Review of a minibinder against an Actinomycetes ATP-binding protein

The target was an ATP-binding protein from Actinomycetes.

Target sequence: MTDNAFVVVSGLPASGKSTLGRHLAAALGWSVIDKDAILESLYDSLGVGDHAWRYRLSRASDDILFTLAGHAKHAVLDNWWHHDTAPDRLHQLNARIIEVHCDCDPALVAERFQTRTRHPGHLDQDLTREEIAERVATWMTSPGPLRLGGPLLTIDTSQPVDITALAKEIDALLLG

Starting binder sequence: MKDIDFDLDDFDFSDFDFESEGFFDELVEKALKLLENGTSPSEVSDYFVSDYDFDDFDFAFDIYVFARRRYLRR

Predicted complex (target, then binder):
């Protein structure tokens, strides 16, 4: 059994991933490595730019996430993972991986996305309501959880989540 | 896909310089050509979003949005 372990949090944007990941990390006594936090720090340090600039910083934030994970013994990893590329990179960590997948009602995801405020570097503040609805609809073609070959816990984030129970379940999976 | 077939091979992303400052605009112009040649808005959107051609789904969607905005203003 390796000593290194990660919880990989997956799910749609605005599905409650980041909130669940932070609370779960606190309950486990682990750090969270959050792609959007890294990316927003890059916006703050290097400036907000155009769409090409945003894309370059977004790619950099993914590389930084994996670099930090490679130095960590335990962490909760929060990203909107690309199904074609993320599994290979996650497996290269050579660690125990438990996937926690946020399953959230699409209507609630759409409502949350339309009403939230994000860092201006994301360049999504000028989208019309119709464009936002279309963006959320395209997210519904996502193939769901990554299915990384280890345990997969699907959590209904349309409802309050019992973080203590979830952390206990994860601790039990890691001892087995 | 549709009866007016503009060759989607024009979107071979191996030819794009992703580090150039103009590459987003180049992608927007390619998407606009598809719209102008009769590809439906949903088919253009599906290509950039559904193919997972970029590690950033929002970036792929924004290509379509900017092309659609230009197309509708013609």
């Amino acid at each position: 059994m390796t000593d290194n372990a990660f919880v990989v949090v997956s799910g749609l944007p605005a599905s409650g991933k980041s909130t669940l990941g932070r609370h779960l990390a606190a309950a486990l006594g682990w750090s969270v490595i959050d792609k959007d936090a890294i990316l927003e720090s890059l916006y703050d340090s290097l400036g907000v730019g155009d769409h090409a600039w945003r894309y370059r910083l977004s790619r950099a934030s993914d590389d930084i996430l994996f670099t930090l994970a490679g130095h960590a013994k335990h962490a909760v990893l929060d990203n909107w993972w690309h199904h074609d590329t993320a599994p290979d990179r996650l497996h290269q960590l050579n660690a125990r991986i438990i996937e926690v997948h946020c399953d959230c009602d699409p209507a609630l995801v759409a409502e949350r996305f339309q009403t939230r405020t994000r860092h201006p570097g994301h360049l999504d503040q000028d989208l019309t309501r119709e464009e936002i609805a279309e963006r959320v609809a395209t997210w519904m073609t996502s193939p769901g959880p990554l299915r990384l070959g280890g345990p997969l816990l699907t959590i209904d984030t349309s409802q309050p989540v019992d973080i203590t129970a979830l952390a206990k379940e994860i601790d039990a999976l890691l001892l087995g | 896909m549709k009866d007016i077939d503009f060759d989607l091979d024009d979107f071979d992303f191996s030819d794009f310089d992703f580090e150039s400052e103009g590459f987003f605009d180049e992608l927007v112009e390619k998407a606009l050509k598809l719209l102008e040649n009769g590809t439906s808005p949903s088919e253009v959107s599906d290509y950039f979003v559904s193919d997972y051609d970029f590690d950033d789904f929002d970036f792929a969607f924004d290509i379509y949005v900017f092309a659609r905005r230009r197309y509708l203003r013609r």

All structures and binding outcomes described here were computed, and none was measured.

The first mutant combined E43→D and F57→R. The binder's E43, in helix 2, had no lasting contact with the target, while F57, in helix 3, rested against target W80. Predicted affinity was essentially unchanged, and the starting design remained the running best. R57 still lay against W80, suggesting that this contact did not require an aromatic ring.

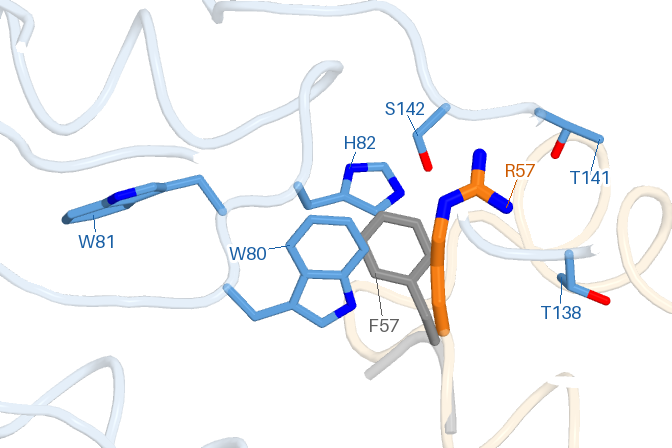
F57→R near target W80, W81 and H82, with the old side chain gray, the new one orange and target residues blue. Throughout, dashed lines are the polar contacts of just the one model drawn; the text counts only contacts that most of the models share.

The second mutant made F59→H and F66→L in helix 3. Both phenylalanines had touched target H51, and F59 also met Y55. It was predicted to bind about as well and was not kept. In a shifted pose, H59 hydrogen-bonded to target R54 and S58 and L66 stayed against H51, but binder D56 lost its salt bridge to R54. Gains and losses may have cancelled.

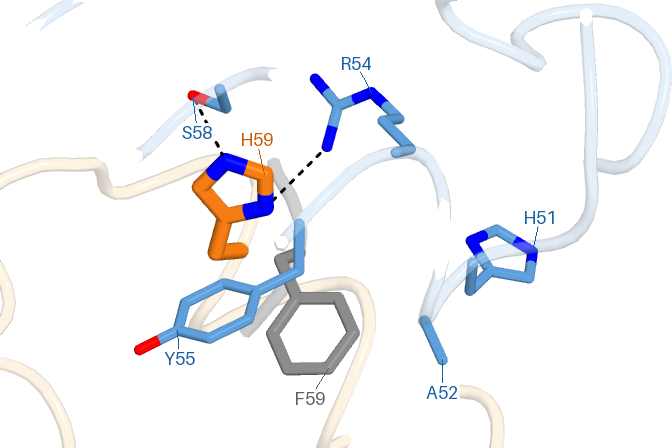
F59→H with target H51, R54, Y55 and S58.

Next came F54→L and D56→G, in the loop before helix 3. Both old residues had leaned on target Y55, and D56 also formed a salt bridge with R54 and a hydrogen bond with S58. Predicted affinity decreased, and no reliable pose emerged. Glycine removes the carboxylate and loosens the backbone, a plausible cause, although the two mutations were not separated.

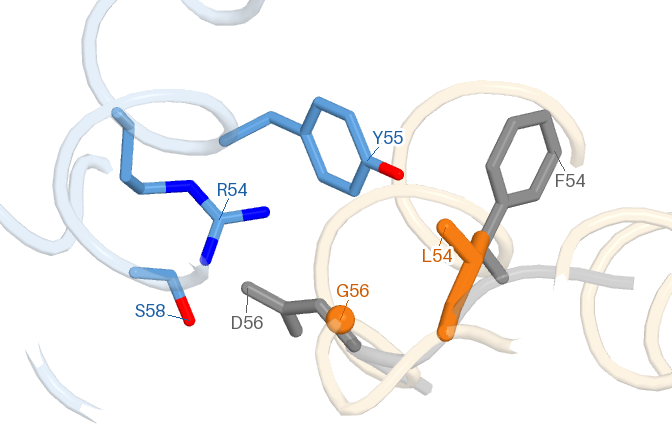
D56→G and F54→L with target R54, Y55 and S58.

E21→Y was paired with D62→W. Loop residue E21 had only grazed target D50 and A52, whereas D62, in helix 3, hydrogen-bonded to target H51 and formed a salt bridge with R135. This mutant was predicted to bind worse and could not be placed with confidence. A bulky, uncharged indole may have fitted poorly between those polar partners.

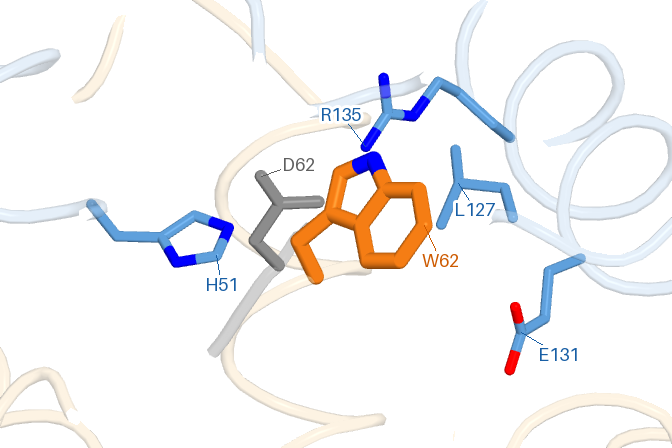
D62→W, laid onto the earlier design's pose, among target H51, L127, E131 and R135.

E21→D and F57→Y altered the same lightly engaged glutamate and the ring beside target W80. Predicted affinity held level, so the running best stood. The pose shifted: D21 made no steady contact, Y57 lay against target W80 and H82 and hydrogen-bonded to the H83 backbone, and binder F61 reached target L127. The added contacts did not explain the flat result.

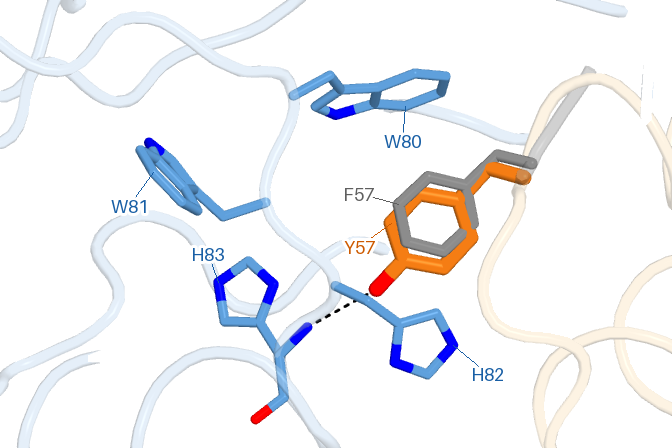
F57→Y with target W80, W81, H82 and H83.

Another mutant joined F23→Y with D62→F. In helix 1, F23 had covered target A52 and Y55, while D62 linked target H51 and R135. Binding was predicted to be worse, with no trustworthy pose. As with tryptophan, a large hydrophobic ring at binder position 62 was a likely liability, though the tyrosine could have contributed.

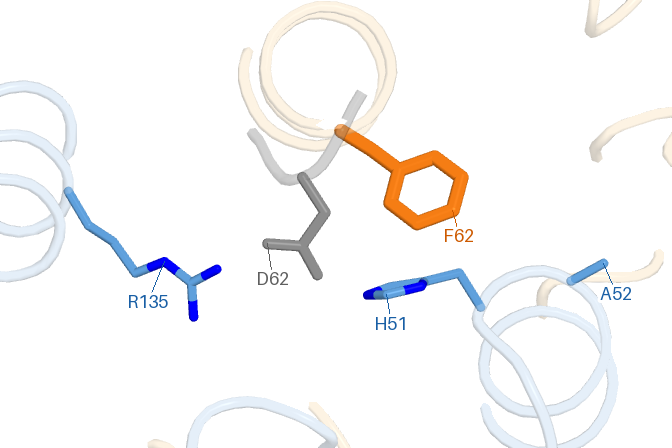
D62→F, laid onto the earlier design's pose, near target H51, A52 and R135.

E21→Q, D58→K and V65→M were tried together. E21 had brushed target D50 and A52; in helix 3, D58 paired with target R135 and V65 touched E131. Predicted affinity hardly moved, and none was retained. Q21 hydrogen-bonded to the target's H51 backbone, and M65 stayed on E131. K58 sat near the like charges of target R54 and R135 but hydrogen-bonded to the H122 backbone, so new bonds may have offset the repulsion.

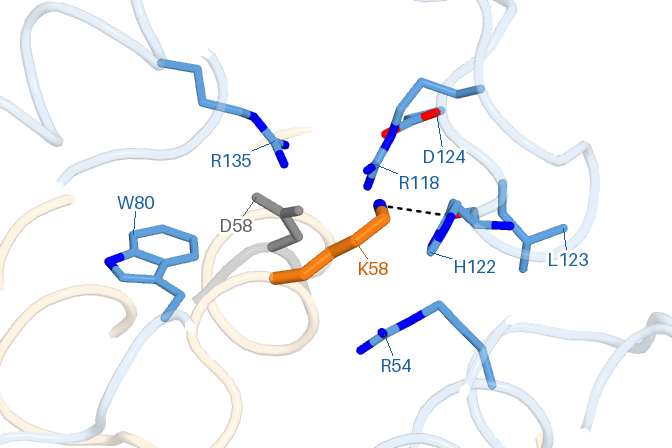
D58→K with target R54, R118, H122 and R135.

S50→N and Y52→P changed the end of helix 2 and the following loop. S50 had skimmed target T141, and Y52 had met target H82 through packing and a backbone hydrogen bond. Predicted affinity increased greatly, making this the running best. N50 lightly touched target H82 and D84, and P52 settled against D84. Binder D53 gained a backbone hydrogen bond to target Y55 as F54 left that ring, and binder V65 reached L127. Proline may have stiffened the loop in a favorable shape, but neither mutation was tested alone.

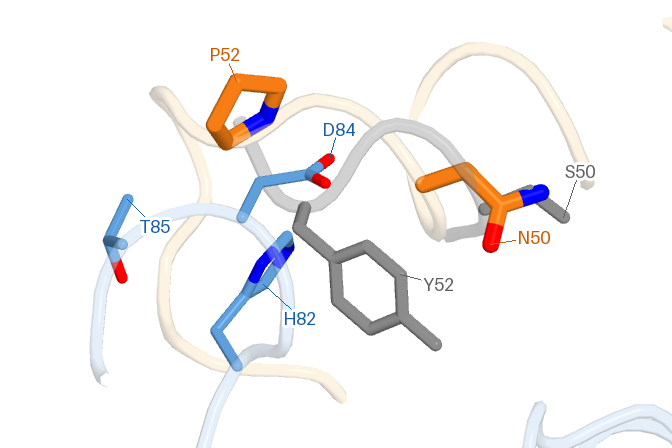
Y52→P and S50→N near target H82, D84 and T85, with the old binder laid onto the new pose.

On that background came S45→K and F57→H. S45, in helix 2, had scarcely reached target T138, and F57 now lay against W80 and H82. The mutant was predicted to bind better, and both mutations were carried forward. K45 rested on T138 and hydrogen-bonded to it, while H57 kept both aromatic neighbors. Binder V49 and D55 picked up contacts with target T138 and T85, respectively. Lysine's longer reach offered one explanation, though histidine may also have helped.

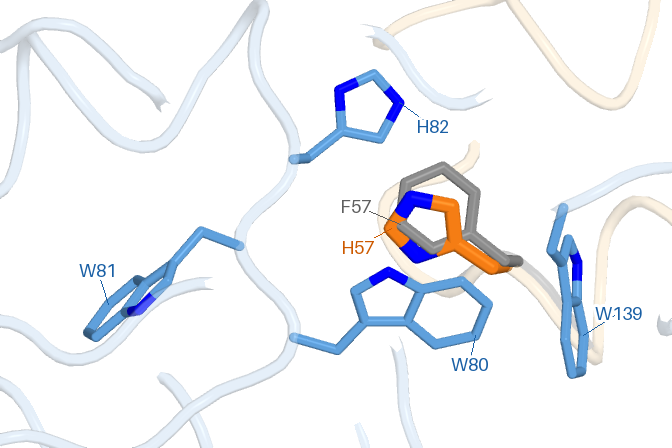
F57→H with target W80, W81, H82 and W139.

F18→P and F66→K replaced a loop phenylalanine on target Y55 and a helical one on target H51. Predicted affinity decreased, and the pair was dropped. P18 still touched Y55, but K66 found no steady partner. Binder D58 lost salt bridges to target R54 and R118, although binder D56 gained one to R59. Lost packing at H51, or a loop reshaped by proline, could have been responsible.

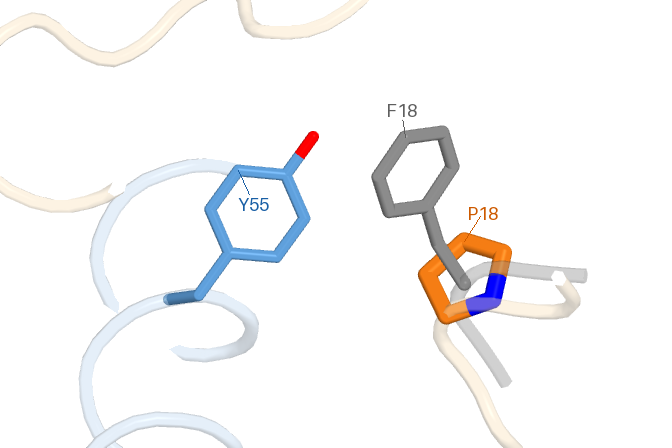
F18→P beside target Y55.

The next mutant carried E19→D, F23→I and V65→A. Loop residue E19 had formed a salt bridge with target R56, F23 had contacted A52 and Y55, and V65 had touched E131. An increase in predicted affinity made it the running best. D19 paired with target R59 instead, I23 kept A52, and A65 kept E131. Binder K45 gained a salt bridge to target E134, F54 a backbone hydrogen bond to H82, and D62 a contact with L127, while binder D55 let go of R59. The smaller side chains may together have let the binder seat better.

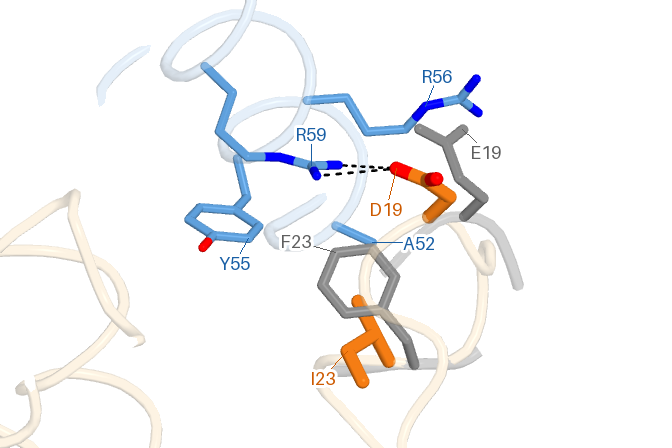
F23→I and E19→D with target A52, Y55, R56 and R59.

F66→L and R69→K followed, both in helix 3. F66 had lain against target H51 and L127, and R69 had bonded to the target's D126 backbone while pairing with E131. The result was predicted to bind worse. K69 kept only the salt bridge, L66 had no steady contact, and binder I23, K45 and V49 also lost contacts. Leucine had been tolerated earlier, when it still reached H51, so either its disengagement here or the missing arginine hydrogen bond may have mattered.

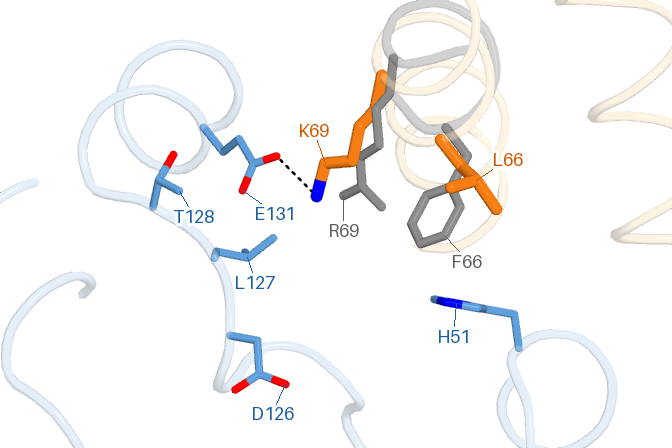
R69→K and F66→L with target H51, D126, L127 and E131.

I23→T, V49→I and D56→E were then combined. I23 had touched target A52, V49 in helix 2 had touched T138, and D56 had engaged R54, Y55 and S58. Predicted affinity decreased sharply, leaving no dependable pose to inspect. Glutamate preserves the charge but may have been too long for the site; a polar threonine or a bulkier isoleucine could also have been at fault.

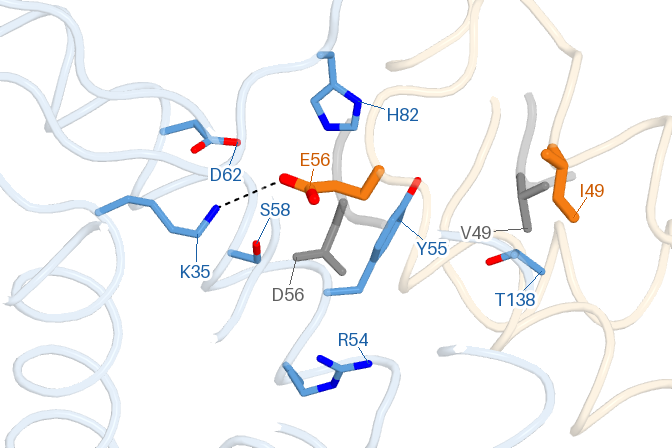
D56→E and V49→I with target R54, Y55, S58 and T138.

D51→S and F54→L both fell in the loop before helix 3. D51 had made glancing contact with target H82, to which F54 hydrogen-bonded through its backbone. This mutant was predicted to bind better and became the running best. S51 and L54 both made backbone hydrogen bonds to H82, while binder P52 left target D84. Removing a charge from this acidic loop may have helped it settle. Leucine's acceptance here also pointed toward D56→G as the earlier problem, although the background had changed.

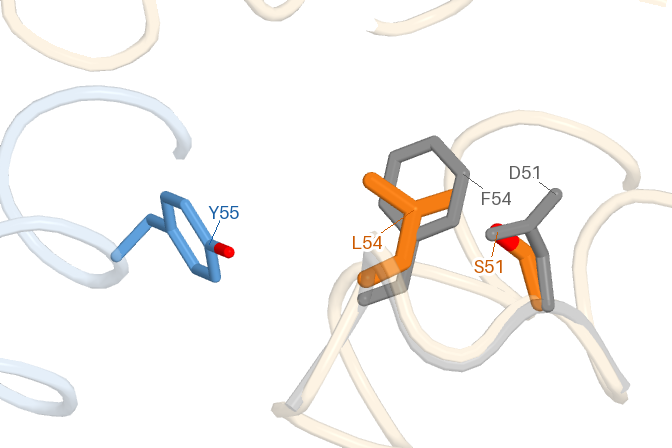
F54→L and D51→S with target Y55.

D53→R and D62→H replaced a loop aspartate that only brushed target Y55 and the helical aspartate contacting H51, L127 and R135. Predicted affinity stayed about the same, and the running best was retained. R53 remained peripheral. H62 lacked the R135 salt bridge but touched target H51 and L127 and hydrogen-bonded to the L123 backbone. Binder position 62 thus seemed able to do without a negative charge when given a smaller, more polar ring than phenylalanine or tryptophan.

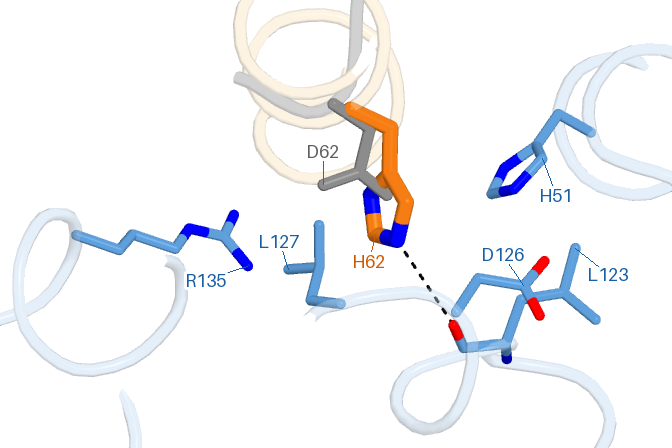
D62→H with target H51, L123, L127 and R135.

The best design overall carried E19→D, F23→I, S45→K, S50→N, D51→S, Y52→P, F54→L, F57→H and V65→A. It was predicted to bind far better than the start, with a confidently modelled interface.

Final binder sequence: MKDIDFDLDDFDFSDFDFDSEGIFDELVEKALKLLENGTSPSEVKDYFVNSPDLDDHDFAFDIYAFARRRYLRR

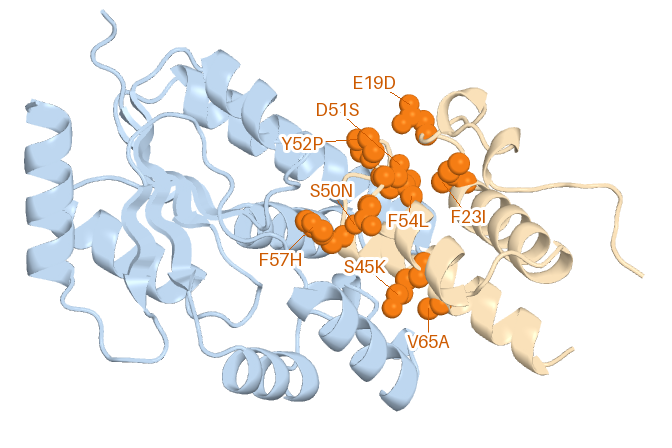
The whole final complex, with the target pale blue, the binder pale orange and side chains that differ from the start as orange spheres.

Taken together, the predictions favored acidic binder residues facing the target's arginines: D19 at R59, D56 at R54 and neighboring S58, D58 among R54, R118 and R135, and D62 at R135. Hydrophobic binder side chains lay alongside, with F18 and F59 on target Y55, I23 on A52, F24 and F66 on H51, V49 on W139, and F61 along E134 and R135. The target's E131 and E134 were met by basic or hydrogen-bonding residues, namely binder K45, Y64, R68 and R69. Several of these positions were never varied, so their roles rested on modelled contacts alone.

The largest predicted gain came with binder N50 and P52 together, and S51 with L54 later improved the same stretch, whose backbone bonded to target H82. Binder position 57 accepted several side chains able to lie against target W80, position 65 accepted small or long ones, and even K58 and H59 were tolerated in combination. The predictions argued against large hydrophobic rings at binder position 62, removing or lengthening the D56 side chain, and giving up the contacts of F66 and R69, though each warning came from mutants with more than one mutation.